# Fitting a nanobody to a CBS domain-containing protein

A tyrosine sits in a surface loop of the target, with acidic residues on either side of it in the sequence and a helix nearby that presents a phenylalanine and an arginine. This patch belongs to a CBS domain-containing protein from Calditrichota, and the binder is a nanobody (VHH). All structures and binding outcomes described here are computed, and none has been measured.

Target sequence: MDSEKLRAPIHSLNPPTPICVNQEEKLKEVIKTMKDHHIGCVCVVDGQNKLQGIFSERDVLTRVVNKKLDTENTPVKEVMTPDPEYLFYDDEIAFALNRMHVGGFRHIPLLDLEGKPRGIISIKDIISYLIKHLKQTN

Starting nanobody: QVQLQESGGGLVQPGGSLRLSCAASGFISSIKRMRWYRQAPGEEREFVAFIYSDDGVINYADSVKGRFTISRDNGKNTLYLQMNSLKPEDTAVYFCVAFMSPSDRSWGQGTQVTVSS

The two are predicted to dock like this:
């Protein structure tokens, strides 16, 4: 029964629309966007809104802090995670969880068939979903 | 660039079988994953099956589980879809797609599968 909940499609998590930034946008502004919206990850896109990478709090910690970068002039593409893992709304939640576990990452952007980000999910979203549905066994 | 060519479609009676092939050519070392989609008349493209190149993980749409098998020929750069126990609702144009990056993909032209008595 619980394994059947994990076979549900990712859209069952009601993934939020990701906040996207252009790959040329400057780090200072990208970090401000993350703070202002209280989000841990943004999708980085090109001029055609195609996914190029993700930029997360983990990237801030590992690639920005104490690197003496000029955050006003450094574009986010220089410090983002390029070629991120991605999925689609019809993929199973179980597969998303497996990819996060195997790859050691916490966020997966969701793309349409043209490569444009339409959603984003986190490990927290999956855990919240599981807790909610496990408590419904009684 | 990567080019894809599907083959193996045709007309088959309910309960029959077909094996689709998707031959990849060009810069095939850039392919990260491959998927099968299908599109019935007047409908949007629907996921059928995938295989990841790096770890070989396979998954299927619920509507085809137990009837369809995806596989790959090591060394020939060909993706297969073995379709058994075919039903009229499987009638569609079947497409393969190769993903090289989140923003870079190539579609095949499609092969028609018709399941009719």
């Amino acid at each position: 029964m619980d394994s059947e909940k994990l076979r549900a499609p990712i859209h069952s998590l009601n993934p939020p629309t990701p906040i996207c930034v252009n790959q040329e946008e400057k780090l200072k502004e990208v970090i401000k966007t993350m703070k202002d919206h209280h989000i841990g990850c943004v999708c980085v896109v090109d001029g055609q809104n195609k996914l190029q990478g993700i930029f997360s709090e983990r990237d801030v910690l590992t690639r920005v802090v104490n690197k003496k970068l000029d955050t006003e002039n450094t574009p986010v593409k220089e410090v983002m995670t390029p070629d991120p893992e991605y999925l689609f709304y019809d993929d199973e939640i179980a597969f998303a969880l497996n990819r996060m576990h195997v790859g050691g990452f916490r966020h997966i952007p969701l793309l349409d068939l043209e490569g444009k980000p339409r959603g984003i999910i986190s490990i927290k979203d999956i855990i919240s979903y599981l807790i909610k549905h496990l408590k419904q066994t009684n | 660039q990567v080019q894809l060519q599907e083959s193996g479609g045709g007309l088959v009676q309910p309960g029959g079988s077909l094996r689709l092939s998707c031959a990849a050519s060009g810069f095939i070392s850039s392919i990260k994953r491959m998927r099968w989609y299908r599109q019935a008349p007047g409908e949007e493209r629907e996921f059928v099956a995938f295989i990841y190149s790096d770890d070989g993980v396979i998954n299927y749409a619920d509507s085809v589980k137990g009837r369809f098998t995806i596989s790959r020929d090591n060394g020939k750069n060909t993706l297969y879809l073995q379709m058994n126990s075919l039903k009229p609702e499987d009638t569609a144009v079947y497409f393969c797609v190769a993903f090289m990056s989140p923003s870079d993909r190539s579609w095949g032209q499609g092969t028609q599968v018709t399941v009719s008595s």

Residues are numbered sequentially along each chain, without an antibody numbering scheme. The tyrosine is target Y86, and the helix carries target F95 and R99. Every replacement is in the binder. Each variant is built on and compared with the reference, the best design so far, which is initially the starting nanobody.

## 1. R35L

If R35L is made, the binder is predicted to bind the target far worse. In the reference, this CDR1 arginine lies against target F88 and forms a salt bridge with target D91. Leucine keeps some hydrocarbon surface but has neither the reach nor the charge, and the variant cannot be placed reliably on the target. The arginine probably serves as an anchor, and it stays.

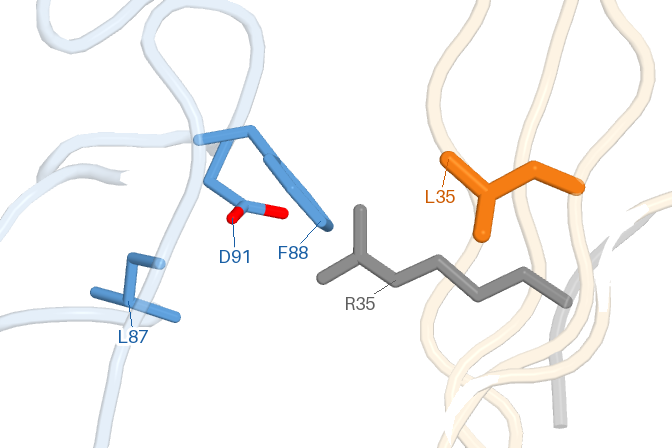
Binder R35L beside target L87, F88 and D91, with the old side chain gray, the new one orange and target residues blue. Dashes in these pictures mark polar contacts in a single prediction; some don't hold up in repeat predictions, and the text doesn't count them.

## 2. R33M/S103Y

With R33M/S103Y, predicted binding suffers badly. Binder R33, in CDR1, pairs with target E85, rests on Y86 and hydrogen-bonds to its backbone. Binder S103, in CDR3, hydrogen-bonds to target Q52. Methionine cannot reproduce arginine's polar contacts, and tyrosine needs much more room than serine. No dependable bound arrangement emerges, and either replacement could be responsible. Neither is kept.

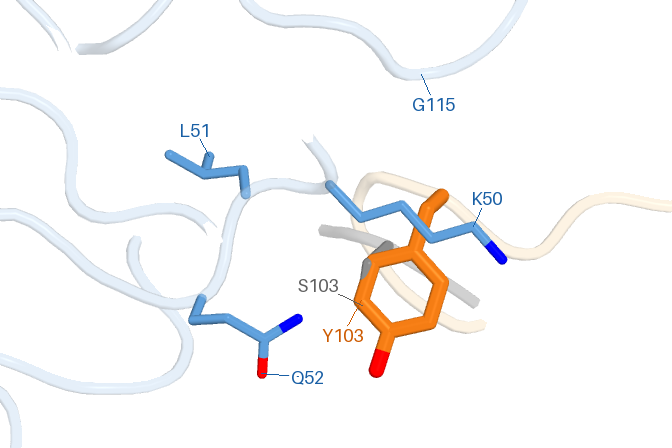
Binder S103Y near target K50, L51, Q52 and G115.

## 3. F50M

For the F50M variant, the computed affinity improves, and it becomes the reference. The CDR2 phenylalanine lies against target F95, whereas methionine only grazes target D91. Meanwhile, binder Y52 loses its packing against target R99, and binder R33 comes close to that same positive residue. These contacts do not explain the gain, although a flexible side chain may fit here more easily than a rigid ring.

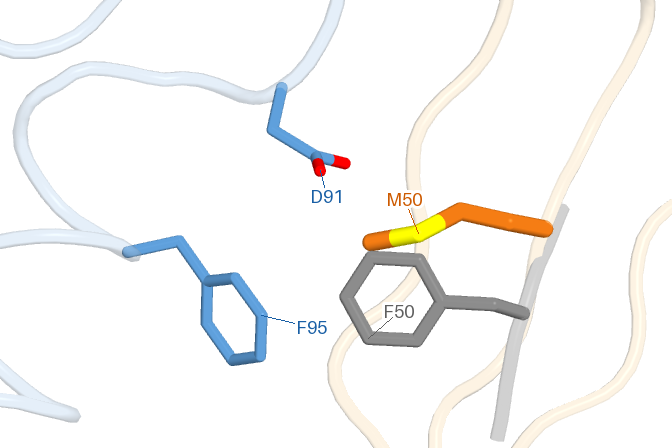
Binder F50M with target D91 and F95.

## 4. S103A

S103A yields a binder predicted to be about equivalent to the reference. In this comparison, serine and alanine both just brush target K50, L51 and Q52, so the hydroxyl appears to contribute little. Binder Y52 regains its contact with target R99, and binder R33 moves away from R99, with no net benefit. Serine is retained.

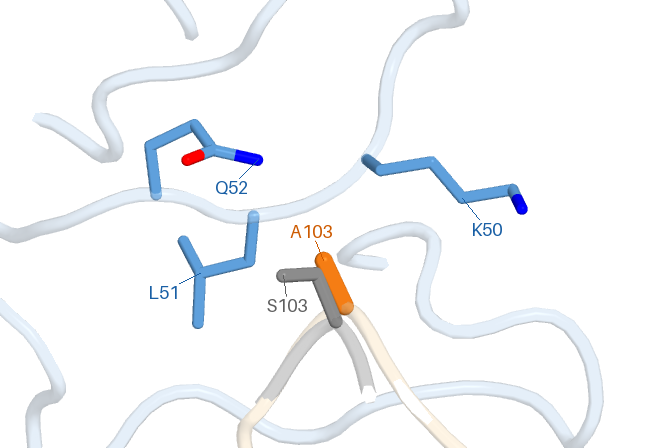
Binder S103A alongside target K50, L51 and Q52.

## 5. S53F

Following S53F, modelled binding is enhanced, and this variant takes over as the reference. Neither side chain at this CDR2 position makes a lasting contact with the target. However, the neighboring binder Y52 now packs against target R99. The phenylalanine may act indirectly by shaping the loop, but the same contact returned with S103A and brought no gain, so the explanation is uncertain.

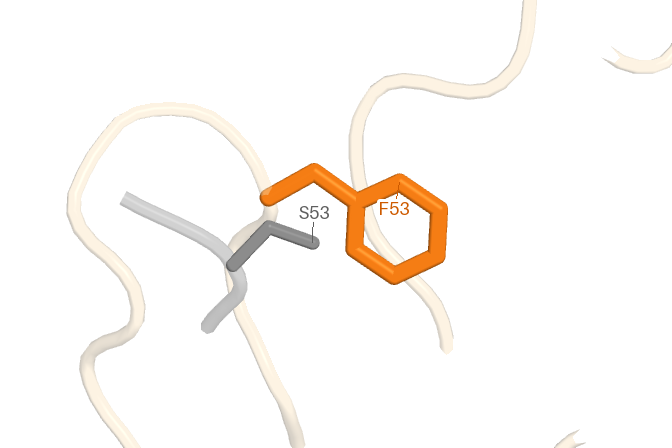
Binder S53F, with no target residue near enough to be drawn.

## 6. D54W

With D54W applied, binding is expected to be reduced. The CDR2 aspartate forms a salt bridge with target R99, and tryptophan exchanges this for packing against the same residue. Aromatic rings often sit well against arginine, but here the lost charge, the added bulk or both seem to outweigh that benefit. The reference is unchanged.

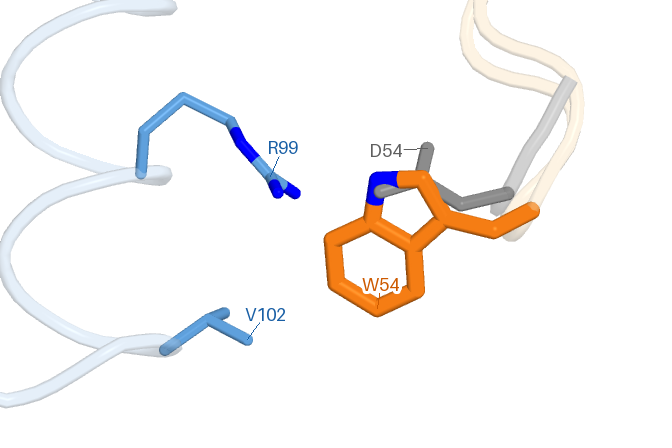
Binder D54W next to target R99 and V102.

## 7. R33A/D54S

If R33A/D54S is introduced, predicted binding is far worse. Alanine cannot reach target E85 and Y86 as binder R33 does, and serine lacks the charge that pairs binder D54 with target R99. The variant finds no convincing position on the target and is set aside. On its own, it cannot tell us which loss matters more.

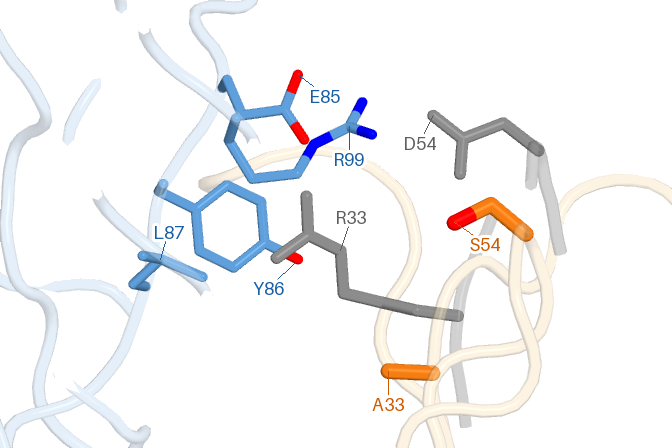
Binder R33A/D54S with target E85, Y86, L87 and R99.

## 8. D54S/S103A

With D54S/S103A, computed binding is essentially unaffected, and the reference stands. Binder S54 makes only glancing contact with target R99. Binder A103 lacks the hydrogen bond to target Q52 that serine makes in this reference.

Since S103A alone was neutral, the D54 salt bridge looks dispensable, perhaps because binder D55 also pairs with R99. By inference, bulk is the likelier problem with D54W, and R33A is the likelier cause of the collapse in variant 7.

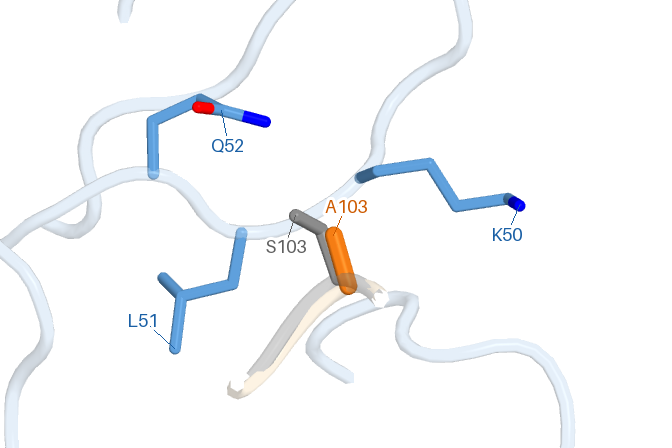
Binder S103A close to target K50, L51 and Q52.

## 9. V57T/P102L

For the V57T/P102L variant, predicted affinity improves, and both replacements enter the reference. In CDR2, threonine lies against target F95 just as the similarly shaped valine does. In CDR3, proline touches target L51, D83, P84 and Y86, while leucine keeps L51 and D83 and trades the others for Q52.

The surrounding interface shifts too. Binder K32 gains a salt bridge with target D83, and binder R33 gains one with target D91. Binder F99 moves from target Y86 to L113, which binder R45 releases. Removing proline's backbone constraint could allow this rearrangement, but neither replacement is tested alone, so the credit belongs to the pair.

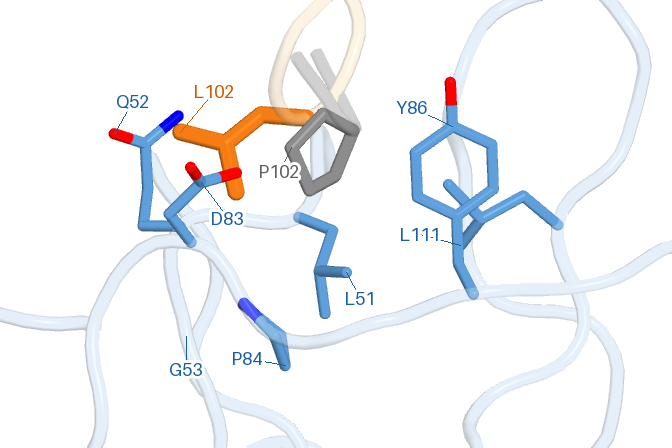
Binder P102L among target L51, Q52, G53, D83, P84, Y86 and L111.

## 10. K32Y

K32Y yields a far looser binder in the prediction and is not carried forward. The CDR1 lysine pairs with target D83, while tyrosine instead packs against and hydrogen-bonds to target Y86. The backbone of binder L102 gains a hydrogen bond to D83, but binder F99 leaves target L113 and binder S103 leaves target K50. The new contacts apparently cannot make up for the lost charge pair and CDR3 packing.

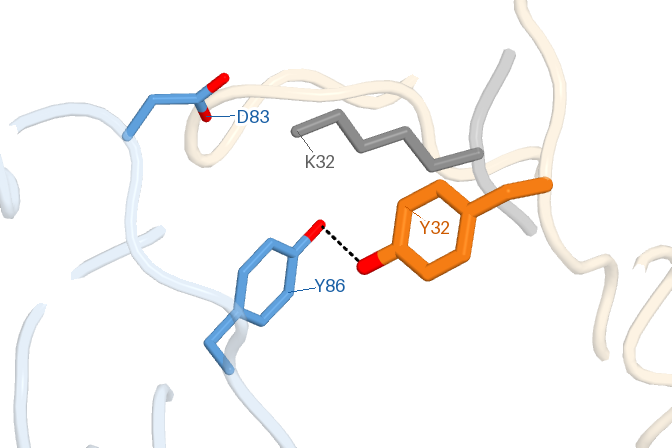
Binder K32Y with target D83 and Y86.

## 11. S101V

Following S101V, modelled binding is sharply reduced, so serine stays. This CDR3 serine hydrogen-bonds to target D83, whereas valine can only press against it. Binder K32 also loses its salt bridge to D83, and binder R45 takes over from binder F99 on target L113. A branched, nonpolar group beside the carboxylate probably displaces the polar partners that suit it.

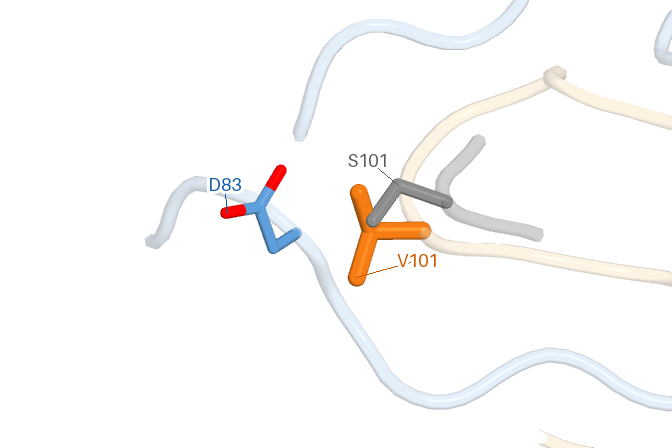
Binder S101V beside target D83.

## 12. Y52W/S101T

With Y52W/S101T applied, binding is expected to weaken, and the reference is retained. In CDR2, binder Y52 packs against target F95 and R99 and hydrogen-bonds to E85 and R99. Tryptophan preserves only the packing. Threonine at binder position 101 touches target D83 without making serine's hydrogen bond, despite having a hydroxyl. Binder F99 and S103 also lose their packing against target L113 and K50, respectively.

Threonine and valine are both branched, which suggests that position 101 has little room, though Y52W may account for some or all of this decline.

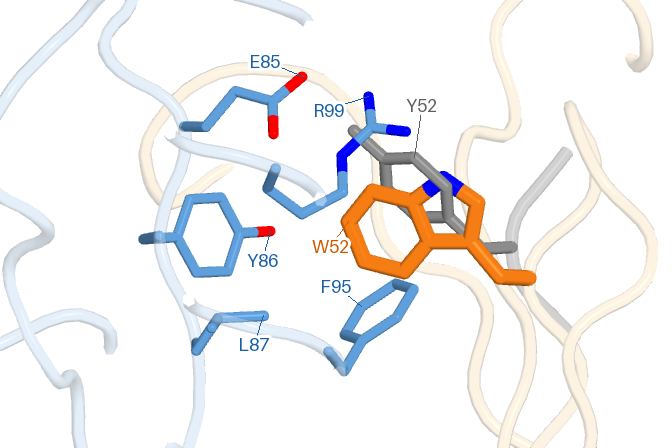
Binder Y52W near target E85, Y86, L87, F95 and R99.

## 13. R33K/Y52V

If R33K/Y52V is made, the binder is predicted to bind far worse. Lysine keeps arginine's hydrogen bond to the backbone of target Y86 and rests on that residue, but gives up the packing on target F88 and the salt bridge with D91. Valine still touches target F95 but loses tyrosine's contacts with E85 and R99. Binder M50, which lies against F95 in the current reference, loses that contact too.

Keeping a positive charge and a hydrophobic group thus seems insufficient, although the individual costs cannot be separated. Both replacements are dropped.

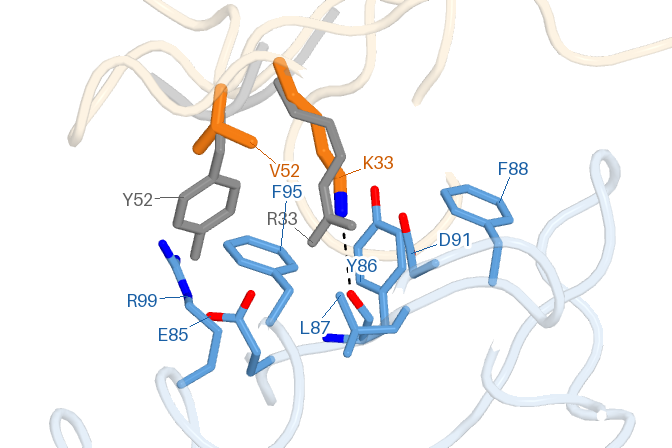
Binder R33K/Y52V with target E85, Y86, L87, F88, D91, F95 and R99.

## 14. D55G

With D55G, predicted binding hardly changes, and the reference keeps its aspartate. Glycine removes this CDR2 residue's salt bridge with target R99, and binder Y52 loses its hydrogen bond to R99. As in variant 8, one of the neighboring aspartates appears expendable while the other is present.

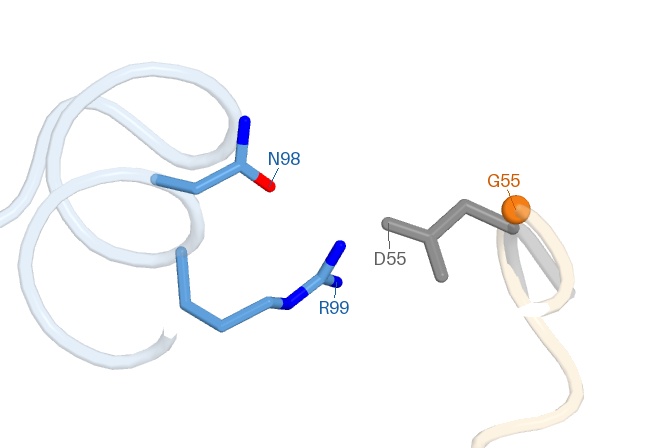
Binder D55G by target N98 and R99.

## 15. N59D

For the N59D variant, the computed affinity declines, and it is not adopted. The neutral CDR2 asparagine rests against target E92. Aspartate has nearly the same shape and keeps that contact, but places a negative charge beside another. Repulsion is the likely cost, and a new hydrogen bond from binder S103 to the backbone of target G115 does not offset it.

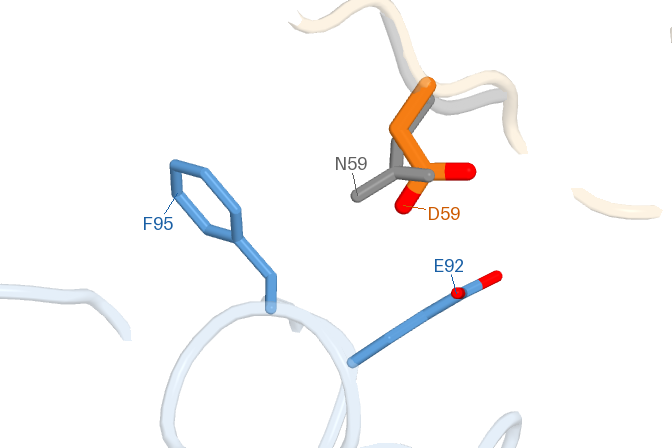
Binder N59D with target E92 and F95.

## What the target wants from a binder

The best design is variant 9, which carries F50M/S53F/V57T/P102L. It is predicted to bind far better than the starting nanobody, and its interface is modelled with confidence.

Final sequence: QVQLQESGGGLVQPGGSLRLSCAASGFISSIKRMRWYRQAPGEEREFVAMIYFDDGTINYADSVKGRFTISRDNGKNTLYLQMNSLKPEDTAVYFCVAFMSLSDRSWGQGTQVTVSS

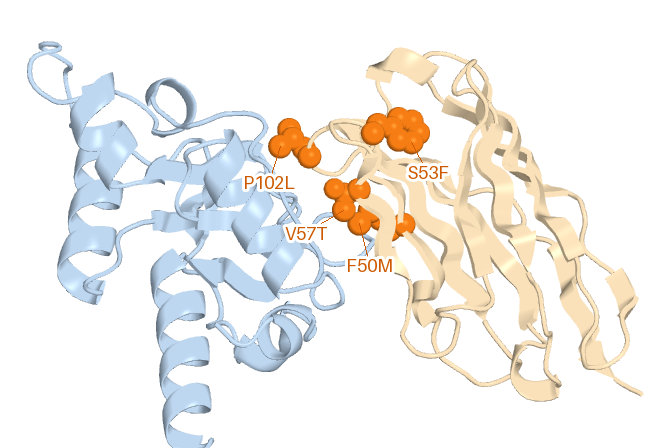
The whole final complex, with the target pale blue, the binder pale orange and side chains that differ from the start as orange spheres.

The predictions favor positive side chains facing the target's acidic loop. Binder K32 pairs with target D83, R33 with D91, and R35 with D90 and D91, while both arginines also pack against target F88. The evidence is direct for K32 and R35, and comes only from combined replacements for R33. Target D83 also favors a small hydrogen-bond donor, supplied by binder S101.

At the target helix, the favored design sets binder M50, Y52 and T57 against F95, with the tyrosine also hydrogen-bonding to target E85 and R99. Binder F53 helps without steady contact. Binder D54 and D55 each seem replaceable by a small residue, but removing both is untested. At the other end of the site, binder L102 lies against target L51, Q52 and D83, and binder Y37, F99, R105 and W107 gather around target L113. Binder position 103 accepts serine or alanine.

The predictions argue against losing the CDR1 charges, placing a branched side chain at binder position 101 or a bulky ring at 54, and setting a negative charge at 59 beside target E92.